Minibinder variants against a pigeon pea gag domain protein

The target was the retrotransposon gag domain-containing protein from Cajanus cajan.

Target sequence: METPLPQGWKPPHLDHYDGTTDPDEHIDLYTTQVNLYTNNDAILCRVFPTSLKGAALNWYTQLPAESINSFSTLVRRFTTQYATSRPHHITLPALASLRQNDDEDKI

Starting binder sequence: PSIEEMIERIDRRIDYLIRTTVRDRRIVEGLGSKRAERRMDRAANRAKLIIIILIVRQDKLQKLLAALNQ

Every structure and every effect on binding described here was computed, not measured.

1. The first candidate was I14W, in the binder's first helix, where the isoleucine only grazed target R46. Following this mutation, the target was predicted to be bound worse than by the baseline, the starting design. No reliable pose emerged, so it is only an inference that tryptophan was too bulky here.

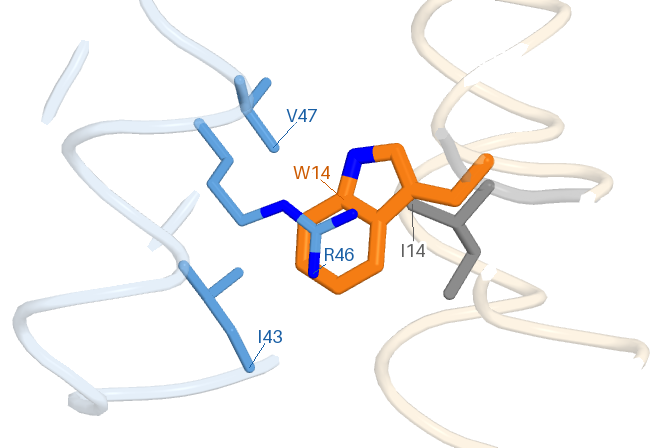
Binder I14W, with the old side chain gray, the new one orange, and target I43, R46 and V47 blue. Dashes in these pictures mark polar contacts in a single prediction; the discussion ignores those that don't recur across predictions.

2. K34D reversed a charge in the second helix, at a lysine with no consistent target contact. For binding, the mutation was computed to be neutral, and the baseline stayed. Aspartate found no lasting partner either, which probably explains why the charge mattered so little.

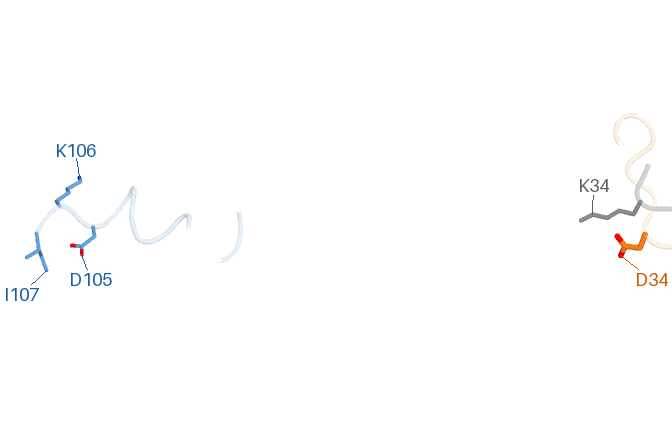
Binder K34D, shown with target D105, K106 and I107.

3. R25A removed a first-helix arginine that hydrogen-bonded to target H16 and lay against H16, K53 and L57. The prediction for R25A: a worse binder. The complex could not be modelled with confidence, but alanine plausibly lacked both the reach and the polar tip for those contacts.

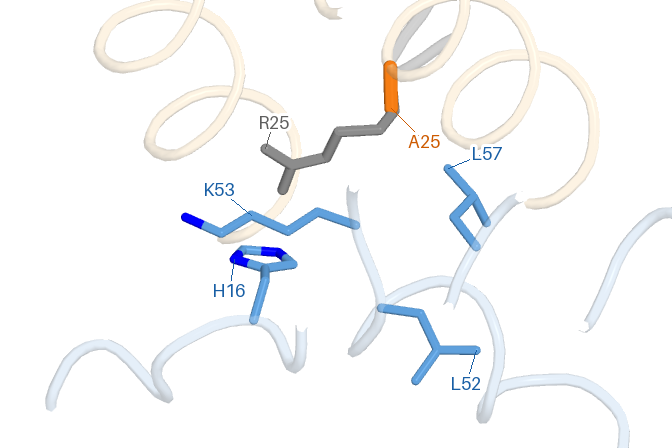
Binder R25A, with target H16, L52, K53 and L57.

4. D41H changed a second-helix aspartate that rested against target H16. Where this mutation was made, predicted affinity fell steeply. There was no trustworthy pose to inspect, though a larger ring, the lost negative charge or both could have been responsible.

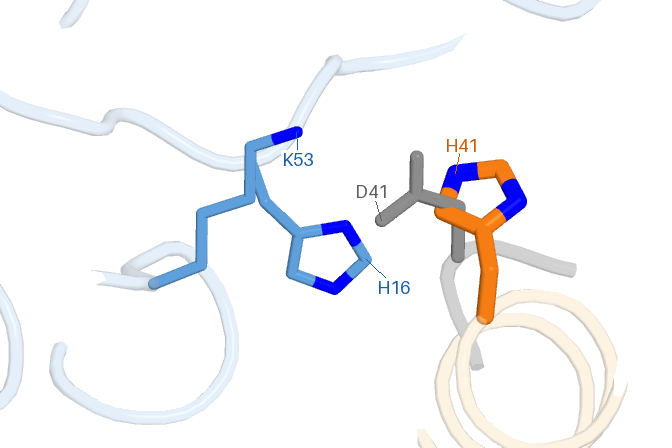
Binder D41H, with target H16 and K53.

5. D41E lengthened the same aspartate beside target H16 by one methylene and kept its charge. With it installed, the design was predicted to be a far inferior binder. Again no dependable pose emerged. Charge alone was apparently not enough, and the two substitutions together suggested that aspartate's compact shape mattered.

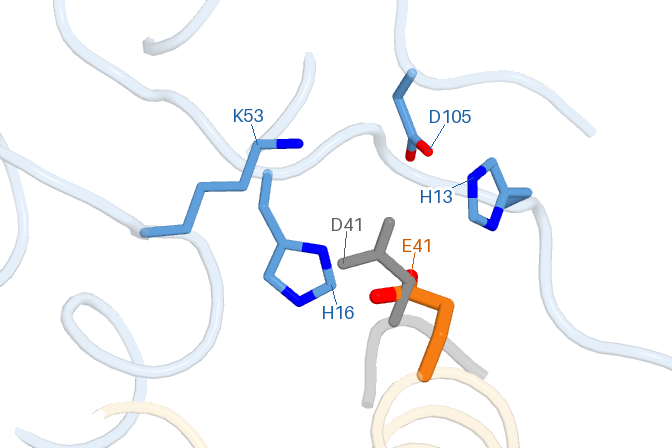
Binder D41E, with target H13, H16, K53 and D105.

6. K48M replaced a second-helix lysine that only brushed target L14, H16, Q33, V47, T50 and S51. Following K48M, the target was predicted to be bound far better, and this candidate became the baseline. Methionine packed against target L14, V47, T50 and S51. Binder N45 gained packing on target P12 and hydrogen bonds to the P12 and L14 backbone, while binder R25 stopped packing on target H16. A flexible, uncharged chain probably settled into a partly hydrophobic site where burying lysine's charge was costly.

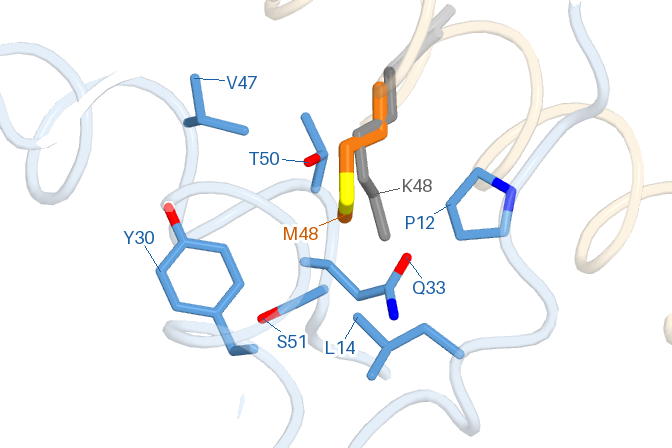
Binder K48M, with target P12, L14, Y30, Q33, V47, T50 and S51.

7. I55L altered a second-helix isoleucine that leaned on target I43. For binding, it was predicted to be beneficial, and it joined K48M in the baseline. Leucine kept target I43 and also reached target R46, while binder V56 picked up target T38. Moving the branch point away from the backbone likely improved the fit.

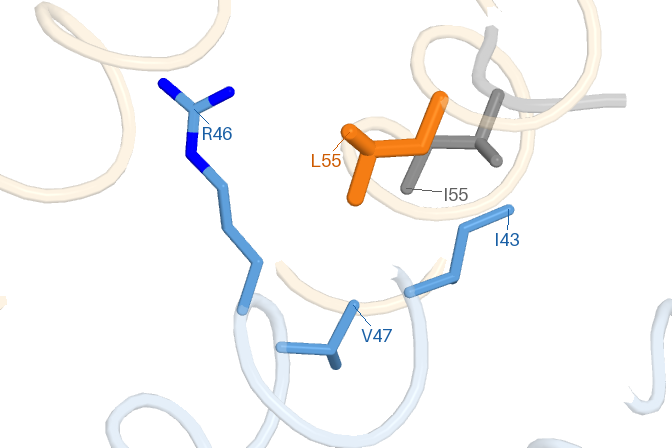
Binder I55L, with target I43, R46 and V47.

8. R46L changed the binder's own R46, a second-helix residue lying against target P11. The computed verdict on R46L: a worse binder. Leucine touched target L5 instead of P11. Arginine's length or charge may have suited the target's N-terminal loop better than a short hydrophobic group did.

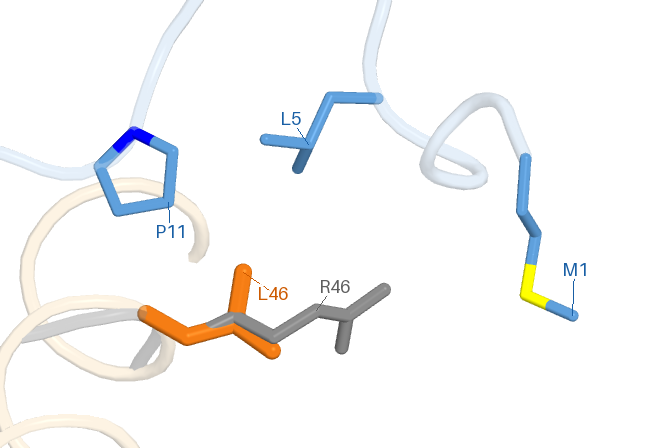
Binder R46L, with target M1, L5 and P11.

9. M48Q put an amide in place of the methionine that contacted target L14, V47, T50 and S51. Where this mutation was made, modelled affinity slipped. Glutamine kept target V47 and T50 and hydrogen-bonded to T50, but lost L14 and S51. Binder N45 lost its packing on target P12 and its bond to the L14 backbone, and binder L49 lost target P11, although binder R25 regained packing on target H16. The site seemed to value nonpolar packing over an added hydrogen bond.

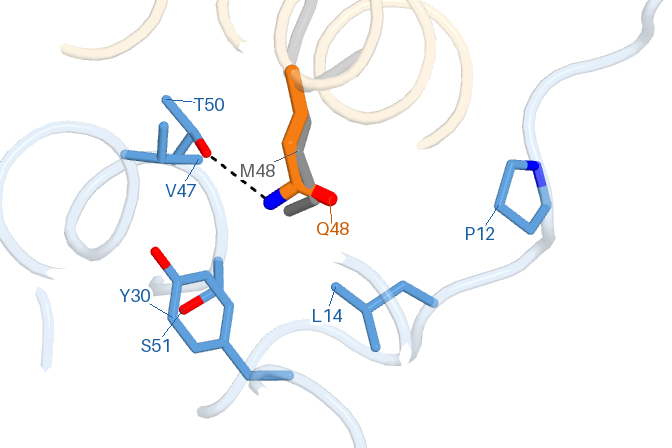
Binder M48Q, with target P12, L14, Y30, V47, T50 and S51.

10. R46F placed an aromatic ring where the binder's arginine met target P11. With it installed, the design was expected to be an inferior binder. Phenylalanine still touched P11, and binder M48 gained target P12, so the contacts did not explain the drop. As with leucine, losing the positive charge was a possible cause.

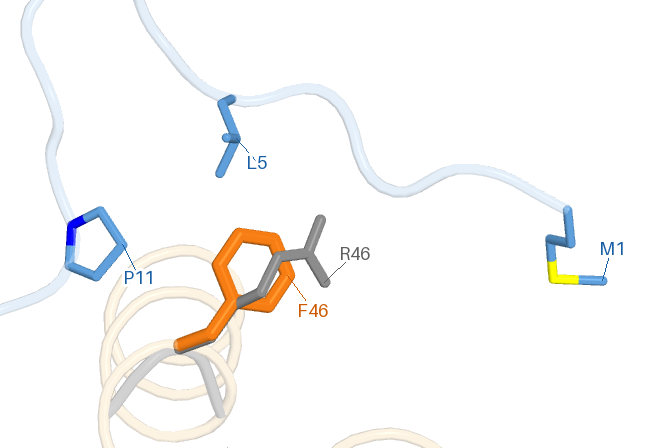
Binder R46F, with target M1, L5 and P11.

11. R26Y replaced a first-helix arginine that hydrogen-bonded to target T61. Following the mutation, the target was predicted to be bound about as well as by the baseline, which was retained. Tyrosine made only glancing contact with target L57, N58 and T61, suggesting that the lost hydrogen bond had contributed little.

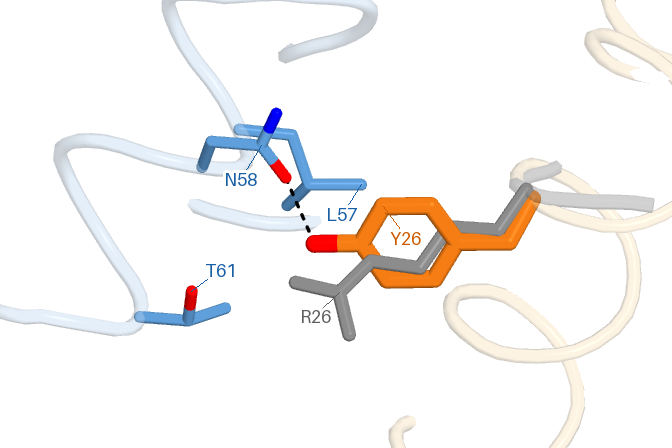
Binder R26Y, with target L57, N58 and T61.

12. R25T shortened the arginine that hydrogen-bonded to target H16 and packed against K53 and L57. For binding, it was computed to be detrimental. Threonine kept the packing but not the bond. Binder A44 also lost target H16, while binder D41 gained a salt bridge to target K53. Taken with R25A, this suggested that reaching H16 mattered.

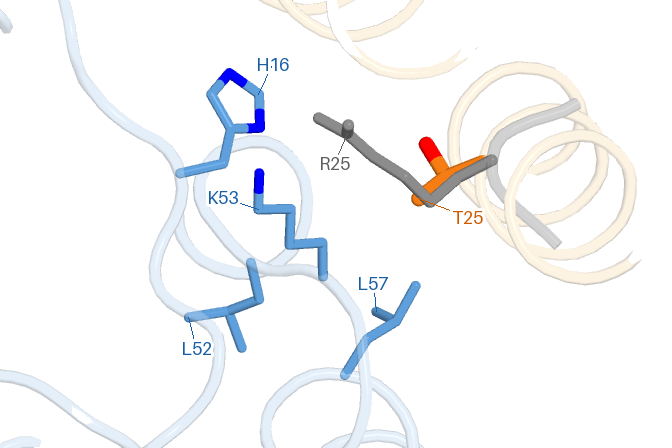
Binder R25T, with target H16, L52, K53 and L57.

13. I18Q made a first-helix position polar where isoleucine only skimmed target R46. The prediction for I18Q: essentially no change in binding, so it was not kept. Glutamine hydrogen-bonded to the side chain and backbone of target R46, but binder I14 lost that residue, and binder D41 and A44 lost target H16. Target K53 gained a salt bridge with binder D41 yet lay near the like charge of binder R25. The gains and losses may have cancelled.

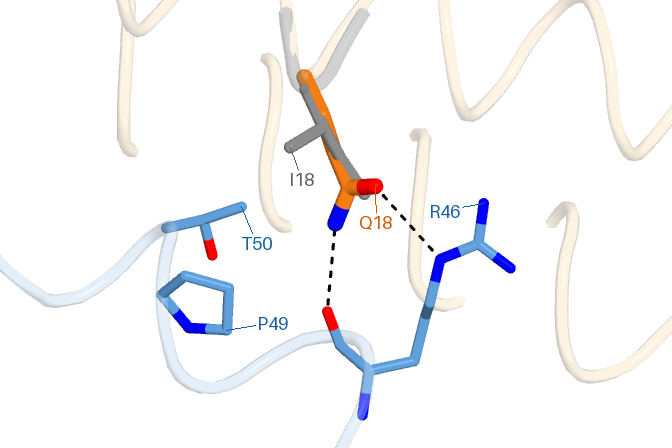
Binder I18Q, with target R46, P49 and T50.

14. N45D changed a second-helix asparagine that rested on target P12 and hydrogen-bonded to H16 and to the backbone of P12 and L14. Where this mutation was made, predicted affinity declined. Aspartate kept the P12 packing and the H16 bond, and binder M48 gained target P12, but the backbone bonds disappeared. The likely reason is that asparagine's amide can donate a hydrogen bond to a backbone carbonyl, which a carboxylate cannot.

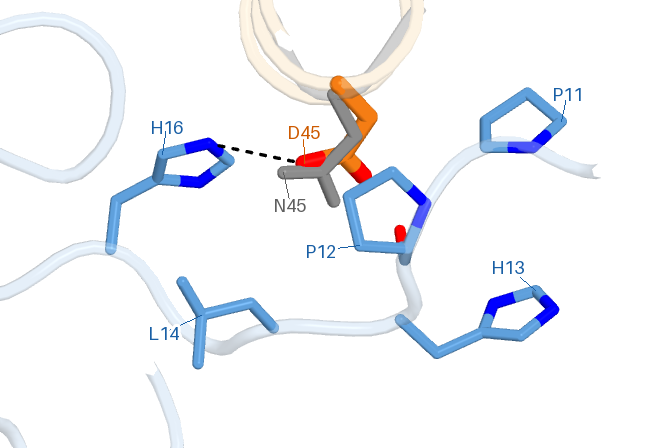
Binder N45D, with target P11, P12, H13, L14 and H16.

15. R46W put the largest aromatic side chain in place of the binder arginine beside target P11. With it installed, the design was modelled as an inferior binder. Tryptophan covered target L5 and P11, while binder V56 lost target T38. Leucine, phenylalanine and tryptophan had all fallen short here, pointing to a preference for charge or polarity.

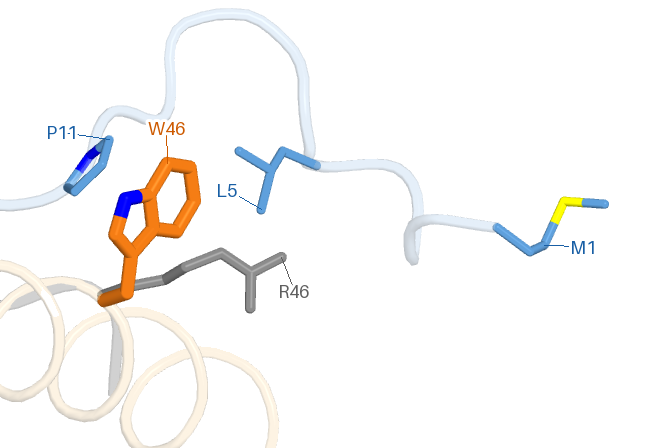
Binder R46W, with target M1, L5 and P11.

16. L49M altered a second-helix leucine nestled among target L5, W9, K10, P11 and Y37. Following L49M, the target was predicted to be bound worse than by the baseline. Methionine kept all those partners and added target P12, but binder R46 lost target P11. The contacts offered no clear explanation, though branched, less flexible leucine may have fitted better.

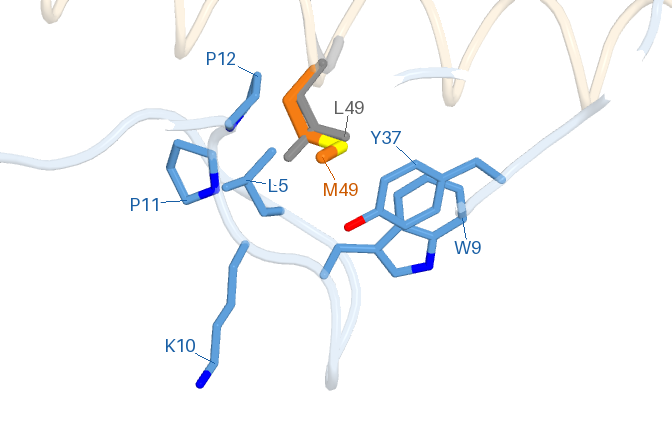
Binder L49M, with target L5, W9, K10, P11, P12 and Y37.

17. V56L enlarged a second-helix valine that touched target T38. For binding, it was predicted to be neutral, and valine stayed. Leucine contacted target I43 instead, apparently trading one small patch of packing for a comparable one.

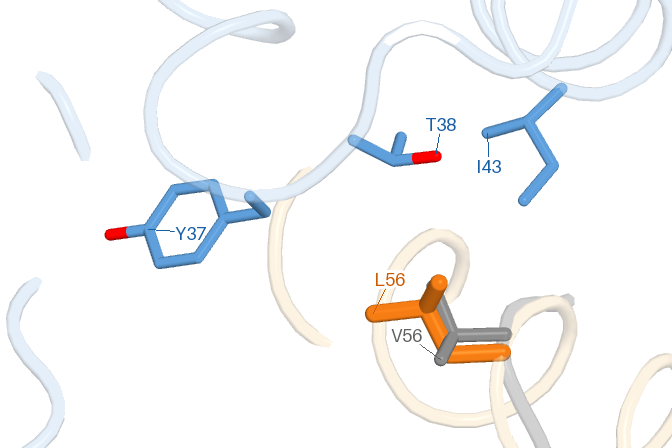
Binder V56L, with target Y37, T38 and I43.

18. I14A trimmed the first-helix isoleucine, which in this baseline lay against target R46. The prediction for I14A: a better binder, and it was carried forward. Alanine hardly touched target R46, but that arginine gained a hydrogen bond to the backbone of binder D11 and packing from binder I18. A small residue probably gave it room to settle, consistent with the poorer result for tryptophan.

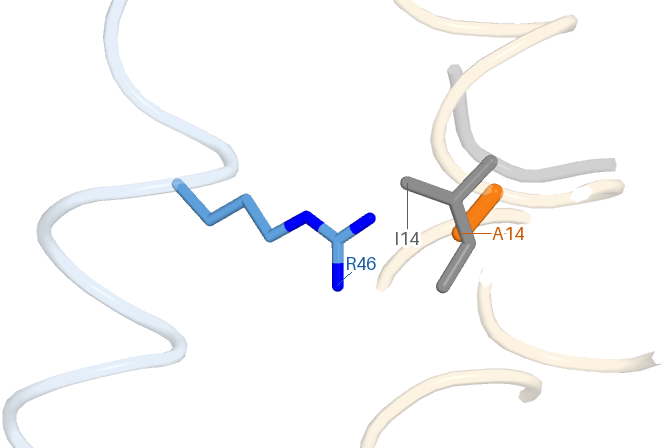
Binder I14A, with target R46.

The best design overall combined K48M, I55L and I14A, and was predicted to bind far better than the start, with a confidently modelled interface.

Final binder sequence: PSIEEMIERIDRRADYLIRTTVRDRRIVEGLGSKRAERRMDRAANRAMLIIIILLVRQDKLQKLLAALNQ

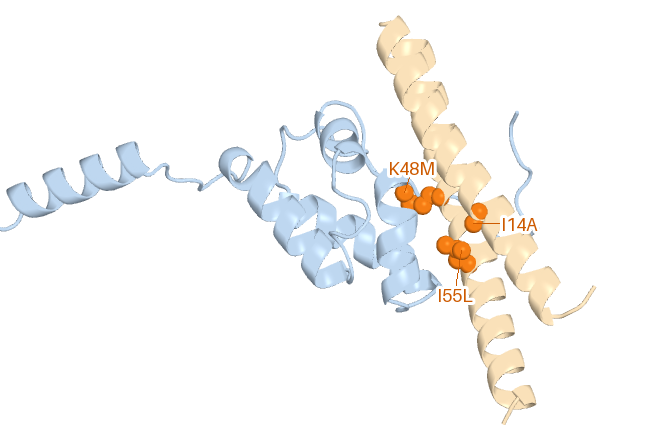
The final complex, with the target pale blue, the binder pale orange, and binder A14, M48 and L55 as orange spheres.

Against this target, the predictions favored a hydrophobic face on the binder's second helix: M48 against target L14, V47, T50 and S51, L49 against the target's N-terminal loop and Y37, and L55 against target I43 and R46. Binder I50, I52 and I53 extended that face but were never varied. Around it, they favored particular polar residues: an amide at binder 45 for the backbone of target P12 and L14, and a short aspartate at 41 and a long arginine at 25 for target H16. Arginine was also preferred at binder 46. In the final model it formed a salt bridge with target E2 and a hydrogen bond to the T3 backbone, which may explain that preference. At binder 14, small alanine was favored beside target R46, which formed a salt bridge with binder D11.

Binder positions 18, 26, 34 and 56 each tolerated the one substitution tried. Elsewhere on the binder, the predictions argued against bulk at 14, short side chains at 25, histidine or glutamate at 41, aspartate at 45, hydrophobic replacements at 46, lysine or glutamine at 48, and methionine at 49.